Client: The target is an archaeal hemerythrin-like domain-containing protein: MSLVELTEEQKQEHRVIEEALNILDRISGRLENDRNVDPEIIRKTLDFLRTFADKCHHGKEQDLLFAALEIKGMSRKESPIGLLVREHEIARNYIQNMERALKDYKMGDETADKDIVQNACMYIELLRQHIDKEDDLLYPMAEKNLSNTEKKEILDAYDRFESEIIGEGVHERYHQMIEDLKTRIE

The starting binder is a nanobody: QVQLQESGGGLVQAGGSLRLSCAASGNSISGYVMGWYRQAPGKEREFVAGILAFGITLYADSVKGRFTISRDNAKNTVYLQMNSLKPEDTAVYYCAVGEGGGSFDFDDDSYWGQGTQVTVSS

The predicted pose of the binder on its target:
């Protein structure tokens, strides 16, 4: 019998998301100091957050992990799931706000950089705390409350989610994107 | 609001089979999280089987290998095929639907069917 570690994959994704938060923080710092930031760097960082973090990572959680826990009796009111789902929605709104501000920034709007910075700061603070709650509270509950067979089914479903919902090879491409962005925003 | 009605319960001898149906009305159940639960007299309602996104199925250990959950989106119906029935499977069986794309609110009776009795004689 092998031990199935369902949440290790999600924790590894958190480390990549945290790298993106560091990149976003450095973008914000440059904008606050009146330094020009290549809009393409901002666009790629936001694309990562929208696709990898929100559509893929949070989507896998809500449609697969949280759903499995809820169907087995873990209520939204008596567990962290309700709060975490609301935080996904709030995070999505910050991404949308930054995407709108980037459009204005490209057109030379002098206040767009302040909008990017404000939403980036709120996003970073929210996501860091969100990740801690998942790593330290929700994921241990998931490991305790799911059987090895159920964990294997969910892990297989993550692969299907990535290929069918996000697209073949896309998840892996975003891993490389973060590494490239780290060198460009030094 | 999805409304659920269970059917297919009855009396069956041990070793026999039954197929439960959960017909949904009001909204399509395509893509929703659906589950079967059961409650024996004097016991708490317990999870039996569930069907999630991508057709992923989950089963309680006590029924795995004997019960099969499935969904027919064209008929807006979820099924529970119960084989090799045992007296301890005797219970009222309930169907439930996940709120808003997958979440369950067990405190809200509107997400549950009325139940169908399954009795397995020795």

What is the site like?

Consultant: It is mostly helical. Numbering each chain sequentially, target Ile71 is surrounded by binder Val33, Tyr37, Phe47, Leu52 and Phe104. CDR2 also covers target Leu64, Ala68 and Phe161, while CDR3 reaches target loop residue Arg76. All structures and binding outcomes here are computed rather than measured.

Client: In CDR2, Ile56 rests against target Ala157. Should I56V be avoided?

Consultant: No, it boosts predicted binding and becomes the running best. Val56 meets target Glu153 instead, so the shorter side chain may sit more comfortably along that helix.

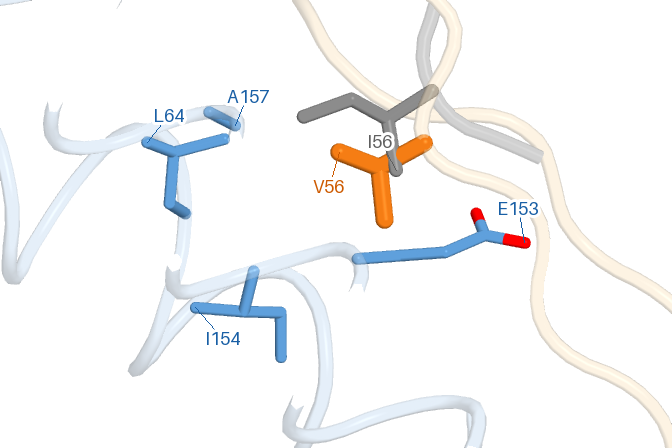
I56V is shown with the old side chain gray, the new one orange, and target Glu153, Ala157 and their neighbours blue. The close-ups each come from a single predicted structure, whose polar contacts are dashed; only those that persist from model to model count as bonds in the text.

Client: In CDR3, Ser103 hydrogen-bonds to target Arg76 and Phe106 touches target Gly73. Does S103G/F106V weaken the interaction?

Consultant: No, the modelled interaction is essentially unaffected, and the running best stands. Gly103 only grazes target Glu70 and Arg76, and Val106 has no lasting contact, suggesting the old contacts are dispensable here.

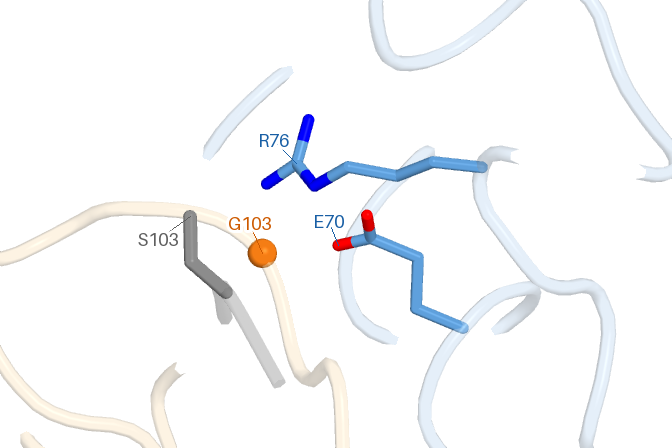
S103G is shown beside target Glu70 and Arg76.

Client: CDR3's Gly100 has no regular partner. Assess whether G100Y damages binding.

Consultant: It doesn't; predicted binding is stable, but the mutation isn't kept. Tyr100 lies against target Asp63, while target Arg76 trades its hydrogen bond with binder Ser103 for one with the binder's Gly102 backbone, perhaps an even exchange.

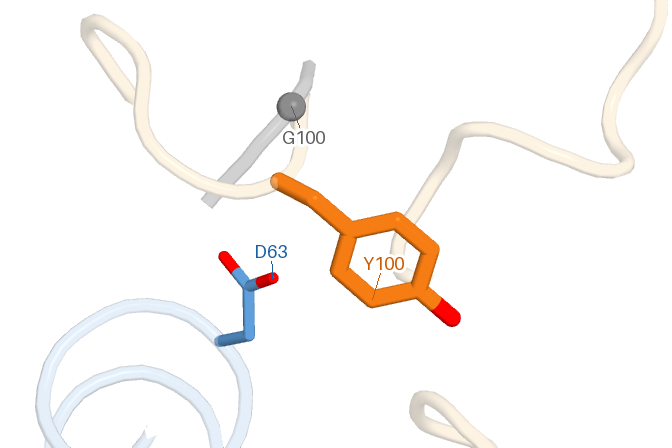
G100Y is shown beside target Asp63.

Client: In CDR2, Gly55 grazes target Glu153, Val56 presses on it, and Leu58 contacts target Ala68, Lys72 and Glu150. Does G55R/V56Y/L58K make a better binder?

Consultant: No, a far worse one in the prediction, so it is dropped. No reliable pose emerges, leaving no contacts to explain it. Crowding, or repulsion between binder Lys58 and target Lys72, is possible.

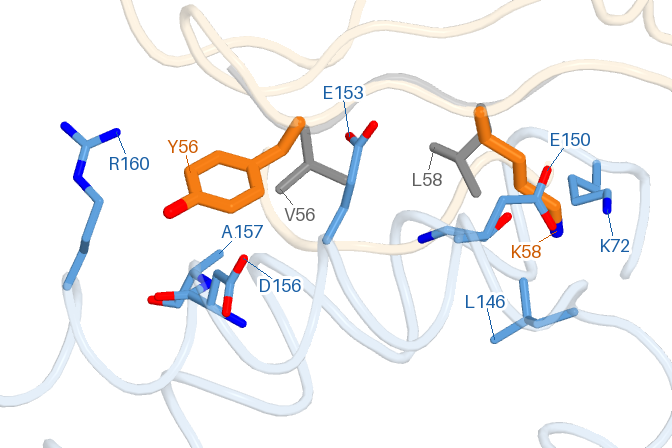
V56Y/L58K is overlaid on the earlier pose, near target Ala68, Lys72, Glu150 and Glu153.

Client: CDR3's Phe104 touches target Ile71 and makes a backbone hydrogen bond to target Glu70. Should F104W be avoided?

Consultant: Not necessarily; it's predicted to be neutral, and the running best stays. Trp104 covers target Ala67, Glu70 and Ile71 without that bond, and target Arg76 again switches from binder Ser103 to Gly102. Broader packing may just offset the loss.

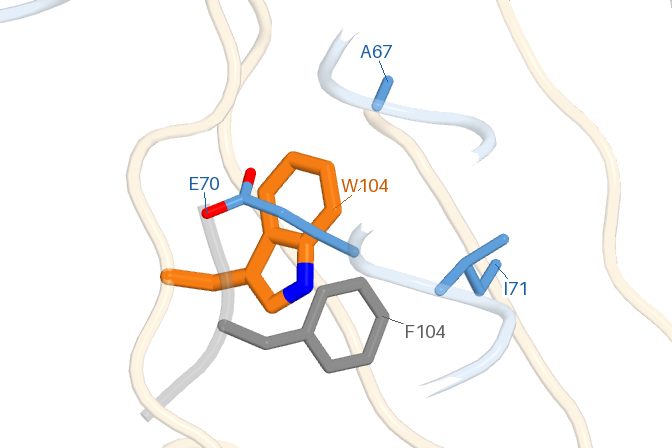
F104W is shown with target Ala67, Glu70 and Ile71.

Client: CDR1's Val33 contacts target Ile71, CDR2's Ala53 skims target Asp63 and Leu64, and CDR3's Asp108 has no stable partner. Does V33I/A53I/D108E weaken the interaction?

Consultant: No, the computed interaction tightens, and all three carry forward. Ile33 adds target Ala67, Ile53 settles on target Leu64, and Glu108 stays unengaged. Binder Gly101 gains a backbone hydrogen bond to target Asp63. Fuller hydrophobic packing probably helps, though this trial isolates no single mutation.

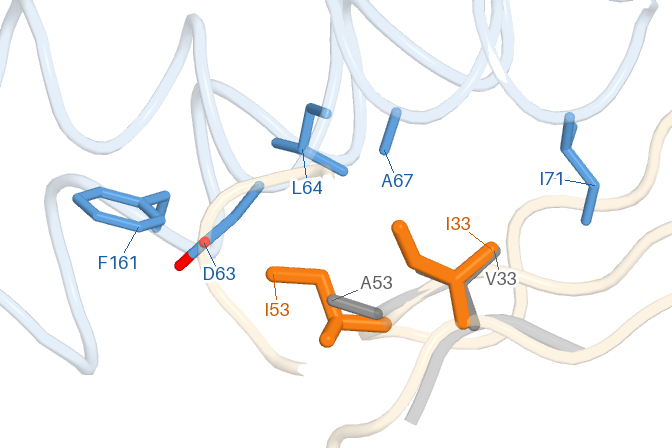
V33I/A53I is shown with target Leu64, Ala67 and Ile71.

Client: Binder Ile53 and Val56 touch target Leu64 and Glu153 respectively, and Gly102's backbone bonds to target Arg76. Assess whether I53V/V56L/G102L damages binding.

Consultant: It does; predicted binding suffers, so the set is discarded. Val53 shifts to target Asp63, Leu56 adds target Ile154, and Leu102 hardly reaches target Arg76. Binder Phe54 swaps target Ala157 for Glu164, and binder Thr57 loses its hydrogen bonds to target Glu153. The lost bonds may outweigh the new packing.

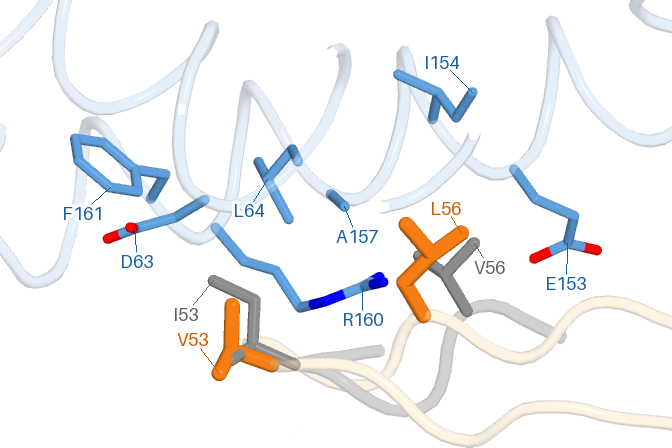
I53V/V56L is shown with target Asp63, Leu64, Glu153 and Ile154.

Client: CDR2's Leu52 sits on target Ala67, Ala68 and Ile71, and Ile53 on target Leu64. Does L52Y/I53Y make a better binder?

Consultant: No, it is predicted to be far worse and isn't kept. The binder can't be placed with confidence, so I can only infer that two rings overfill a patch suited to aliphatic side chains.

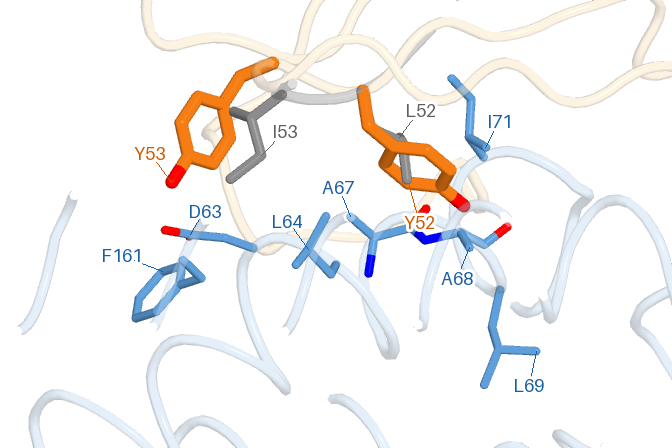
L52Y/I53Y is overlaid on the earlier pose, near target Leu64, Ala67, Ala68 and Ile71.

Client: Binder Ser103 now only brushes target Arg76. Should S103Y be avoided?

Consultant: Not necessarily; it's neutral in the model, leaving the running best unchanged. Tyr103 merely skirts target Glu70 and Arg76, and binder Gly101 loses its bond to target Asp63. Position 103 seems peripheral.

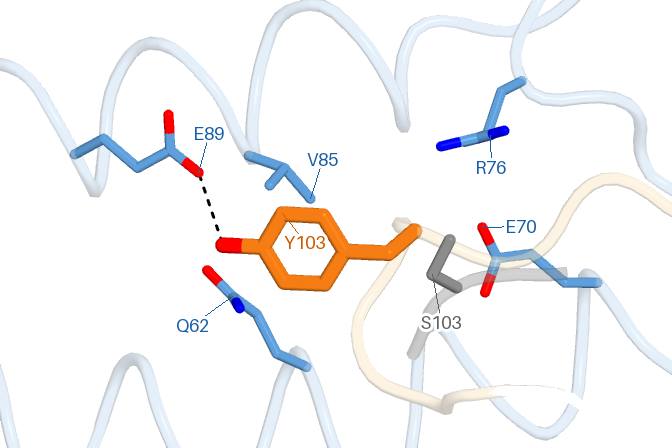
S103Y is shown near target Glu70 and Arg76.

Client: CDR2's Gly50 lightly touches target Ile71. Does G50L weaken the interaction?

Consultant: Yes, it greatly weakens the predicted interaction and is rejected. Leu50 presses on target Ile71 and binder Ile53 reaches target Phe161. However, binder Tyr37 loses its hydrogen bond to Ile71's backbone, and binder Phe47 and Leu52 leave target Lys72 and Ala68 respectively. Glycine probably leaves room for the helix to seat.

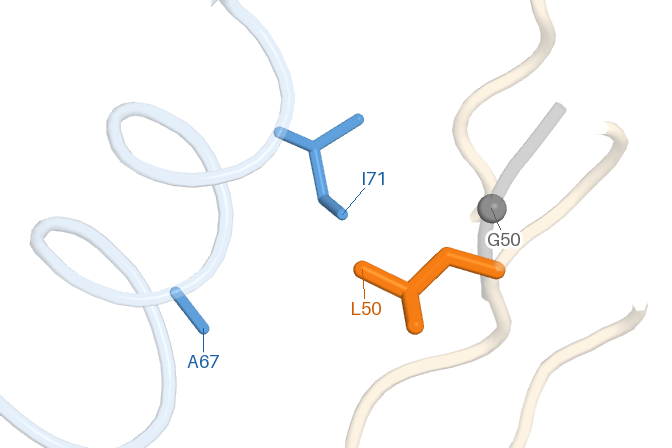
G50L is shown with target Ala67 and Ile71.

Client: Binder Val56 meets target Glu153, Leu58 meets target Ala68, Lys72 and Glu150, and Tyr59's backbone bonds to that glutamate. Assess whether V56I/L58Y/Y59I damages binding.

Consultant: It does; modelled binding suffers badly, and none is kept. Ile56 retains target Glu153, Tyr58 adds target Ile71, and Ile59 disengages. The binder also loses Tyr37's hydrogen bond, Thr57's backbone bond and Phe47's contact with target Lys72. Added bulk may lift the framework away.

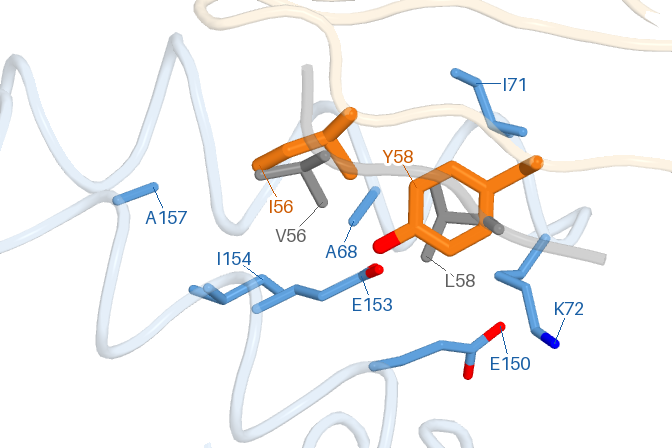
V56I/L58Y is shown with target Ile71, Lys72, Glu150 and Glu153.

Client: With binder Leu58 still on target Ala68, Lys72 and Glu150, does L58V alone make a better binder?

Consultant: No, a worse one by prediction, so leucine stays. Val58 keeps target Lys72 and Glu150 but misses Ala68, apparently lacking the reach.

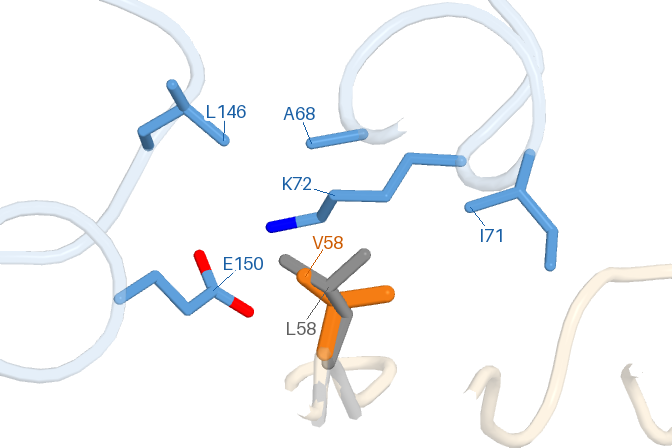
L58V is shown with target Ala68, Lys72 and Glu150.

Client: In CDR3, the Gly101 and Gly102 backbones both bond to target Arg76, and Gly101's also to target Asp63. Should G101W/G102W be avoided?

Consultant: Yes, predicted binding drops, so the glycines remain. Trp101 leans on target Asp63, while Trp102 contacts target Gln62 and bonds to it through the backbone. The original bonds vanish, perhaps because they need a loop shape that bulky residues resist.

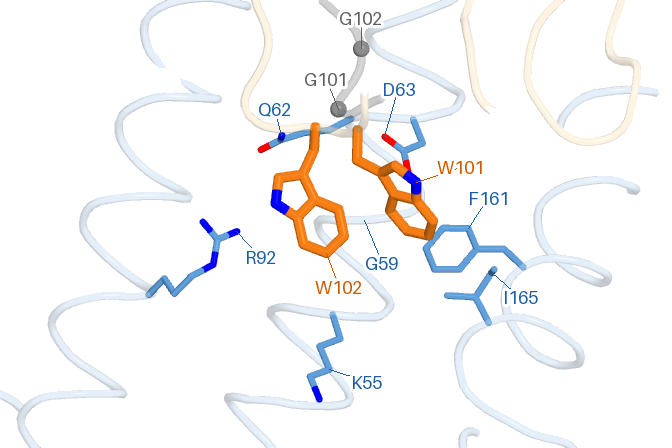
G101W/G102W is shown near target Gln62 and Asp63, with the old binder overlaid on the new pose.

Client: CDR1's Met34 grazes target Ile71, and CDR3's Phe104 now only skims target Glu70 and Ile71. Does M34A/F104K weaken the interaction?

Consultant: No, the interaction is predicted to tighten, making this the running best. Ala34 still grazes target Ile71, Lys104 makes a backbone hydrogen bond to target Arg76, and binder Asp105 nears the like-charged target Glu70. CDR3 may settle better, but these contacts don't reveal which mutation helps.

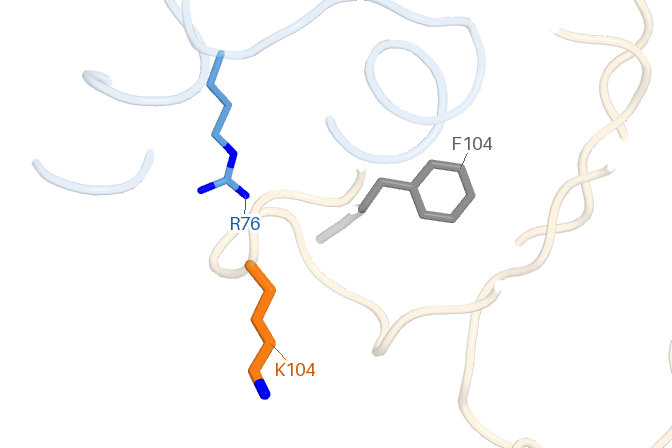
F104K is shown beside target Arg76, with the old binder overlaid on the new pose.

Client: Binder Gly102 still bonds to target Arg76 through its backbone. Assess whether G102S damages binding.

Consultant: It doesn't; computed binding is stable, and the running best stands. Ser102 preserves the bond, suggesting that a small side chain fits here.

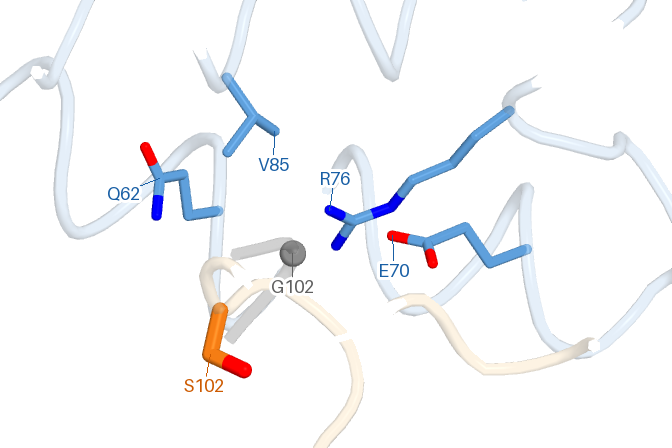
G102S is shown near target Gln62, Glu70 and Arg76.

Client: CDR1's Gly35 and CDR2's Gly55 just brush target Ile71 and Glu153 respectively. Does G35R/G55N make a better binder?

Consultant: No, the prediction is worse, and neither is kept. Both new residues still make only glancing contact. CDR2 gains packing elsewhere, but the binder loses Tyr37's hydrogen bond, Phe47's contact with target Lys72 and Glu108's salt bridge to target Lys77. Extra bulk may tilt the binder.

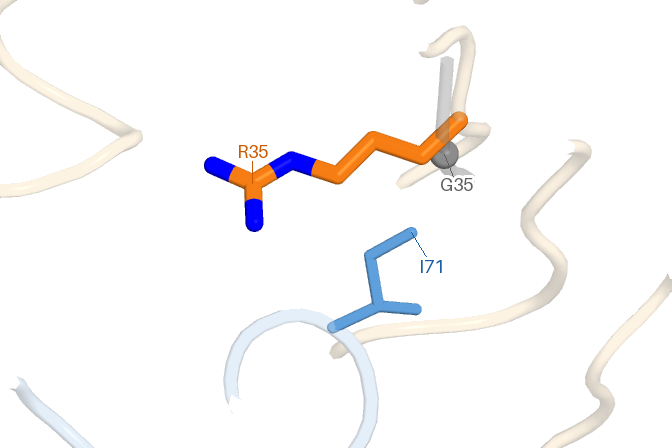
G35R is shown beside target Ile71.

Client: Which design is best overall?

Consultant: The one carrying V33I/M34A/A53I/I56V/F104K/D108E, with a confidently modelled interface and far better predicted binding than the start: QVQLQESGGGLVQAGGSLRLSCAASGNSISGYIAGWYRQAPGKEREFVAGILIFGVTLYADSVKGRFTISRDNAKNTVYLQMNSLKPEDTAVYYCAVGEGGGSKDFDEDSYWGQGTQVTVSS

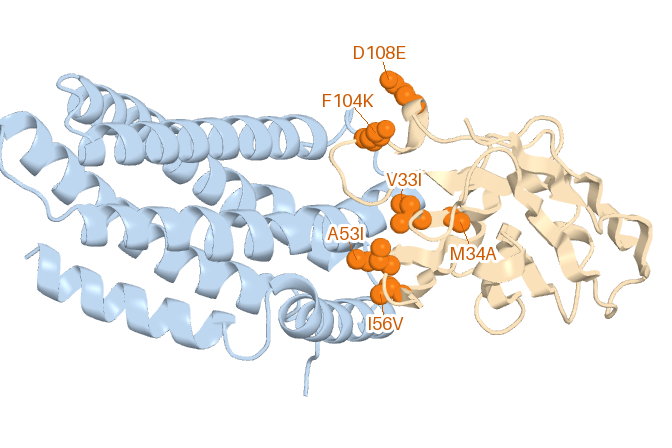
The final complex shows the target pale blue, the binder pale orange and the mutated side chains as orange spheres.

Client: What does this target want from a binder?

Consultant: The predictions favor a snug hydrophobic cradle for target Ile71, made of binder Ile33, Phe47, Leu52 and Phe106, with Tyr37 supplying a hydrogen bond. In CDR2 they favor well-sized aliphatic residues: Ile53 on target Leu64, a compact Val56, and Leu58 reaching target Ala68. Binder Phe54 lays its ring against target Arg160 and Phe161. In CDR3, small residues at 101 and 102 suit backbone bonding to target Asp63 and Arg76, while acidic Glu108 pairs with target Lys77.

They disfavor filling the space at binder Gly50 or shortening Leu58. Judging from combined mutations, they also disfavor bulk at binder 35, 55, 101 and 102, and tyrosines at 52, 53, 56 and 58. Extra packing appears a poor trade whenever it costs the framework its hold on target Ile71 and Lys72.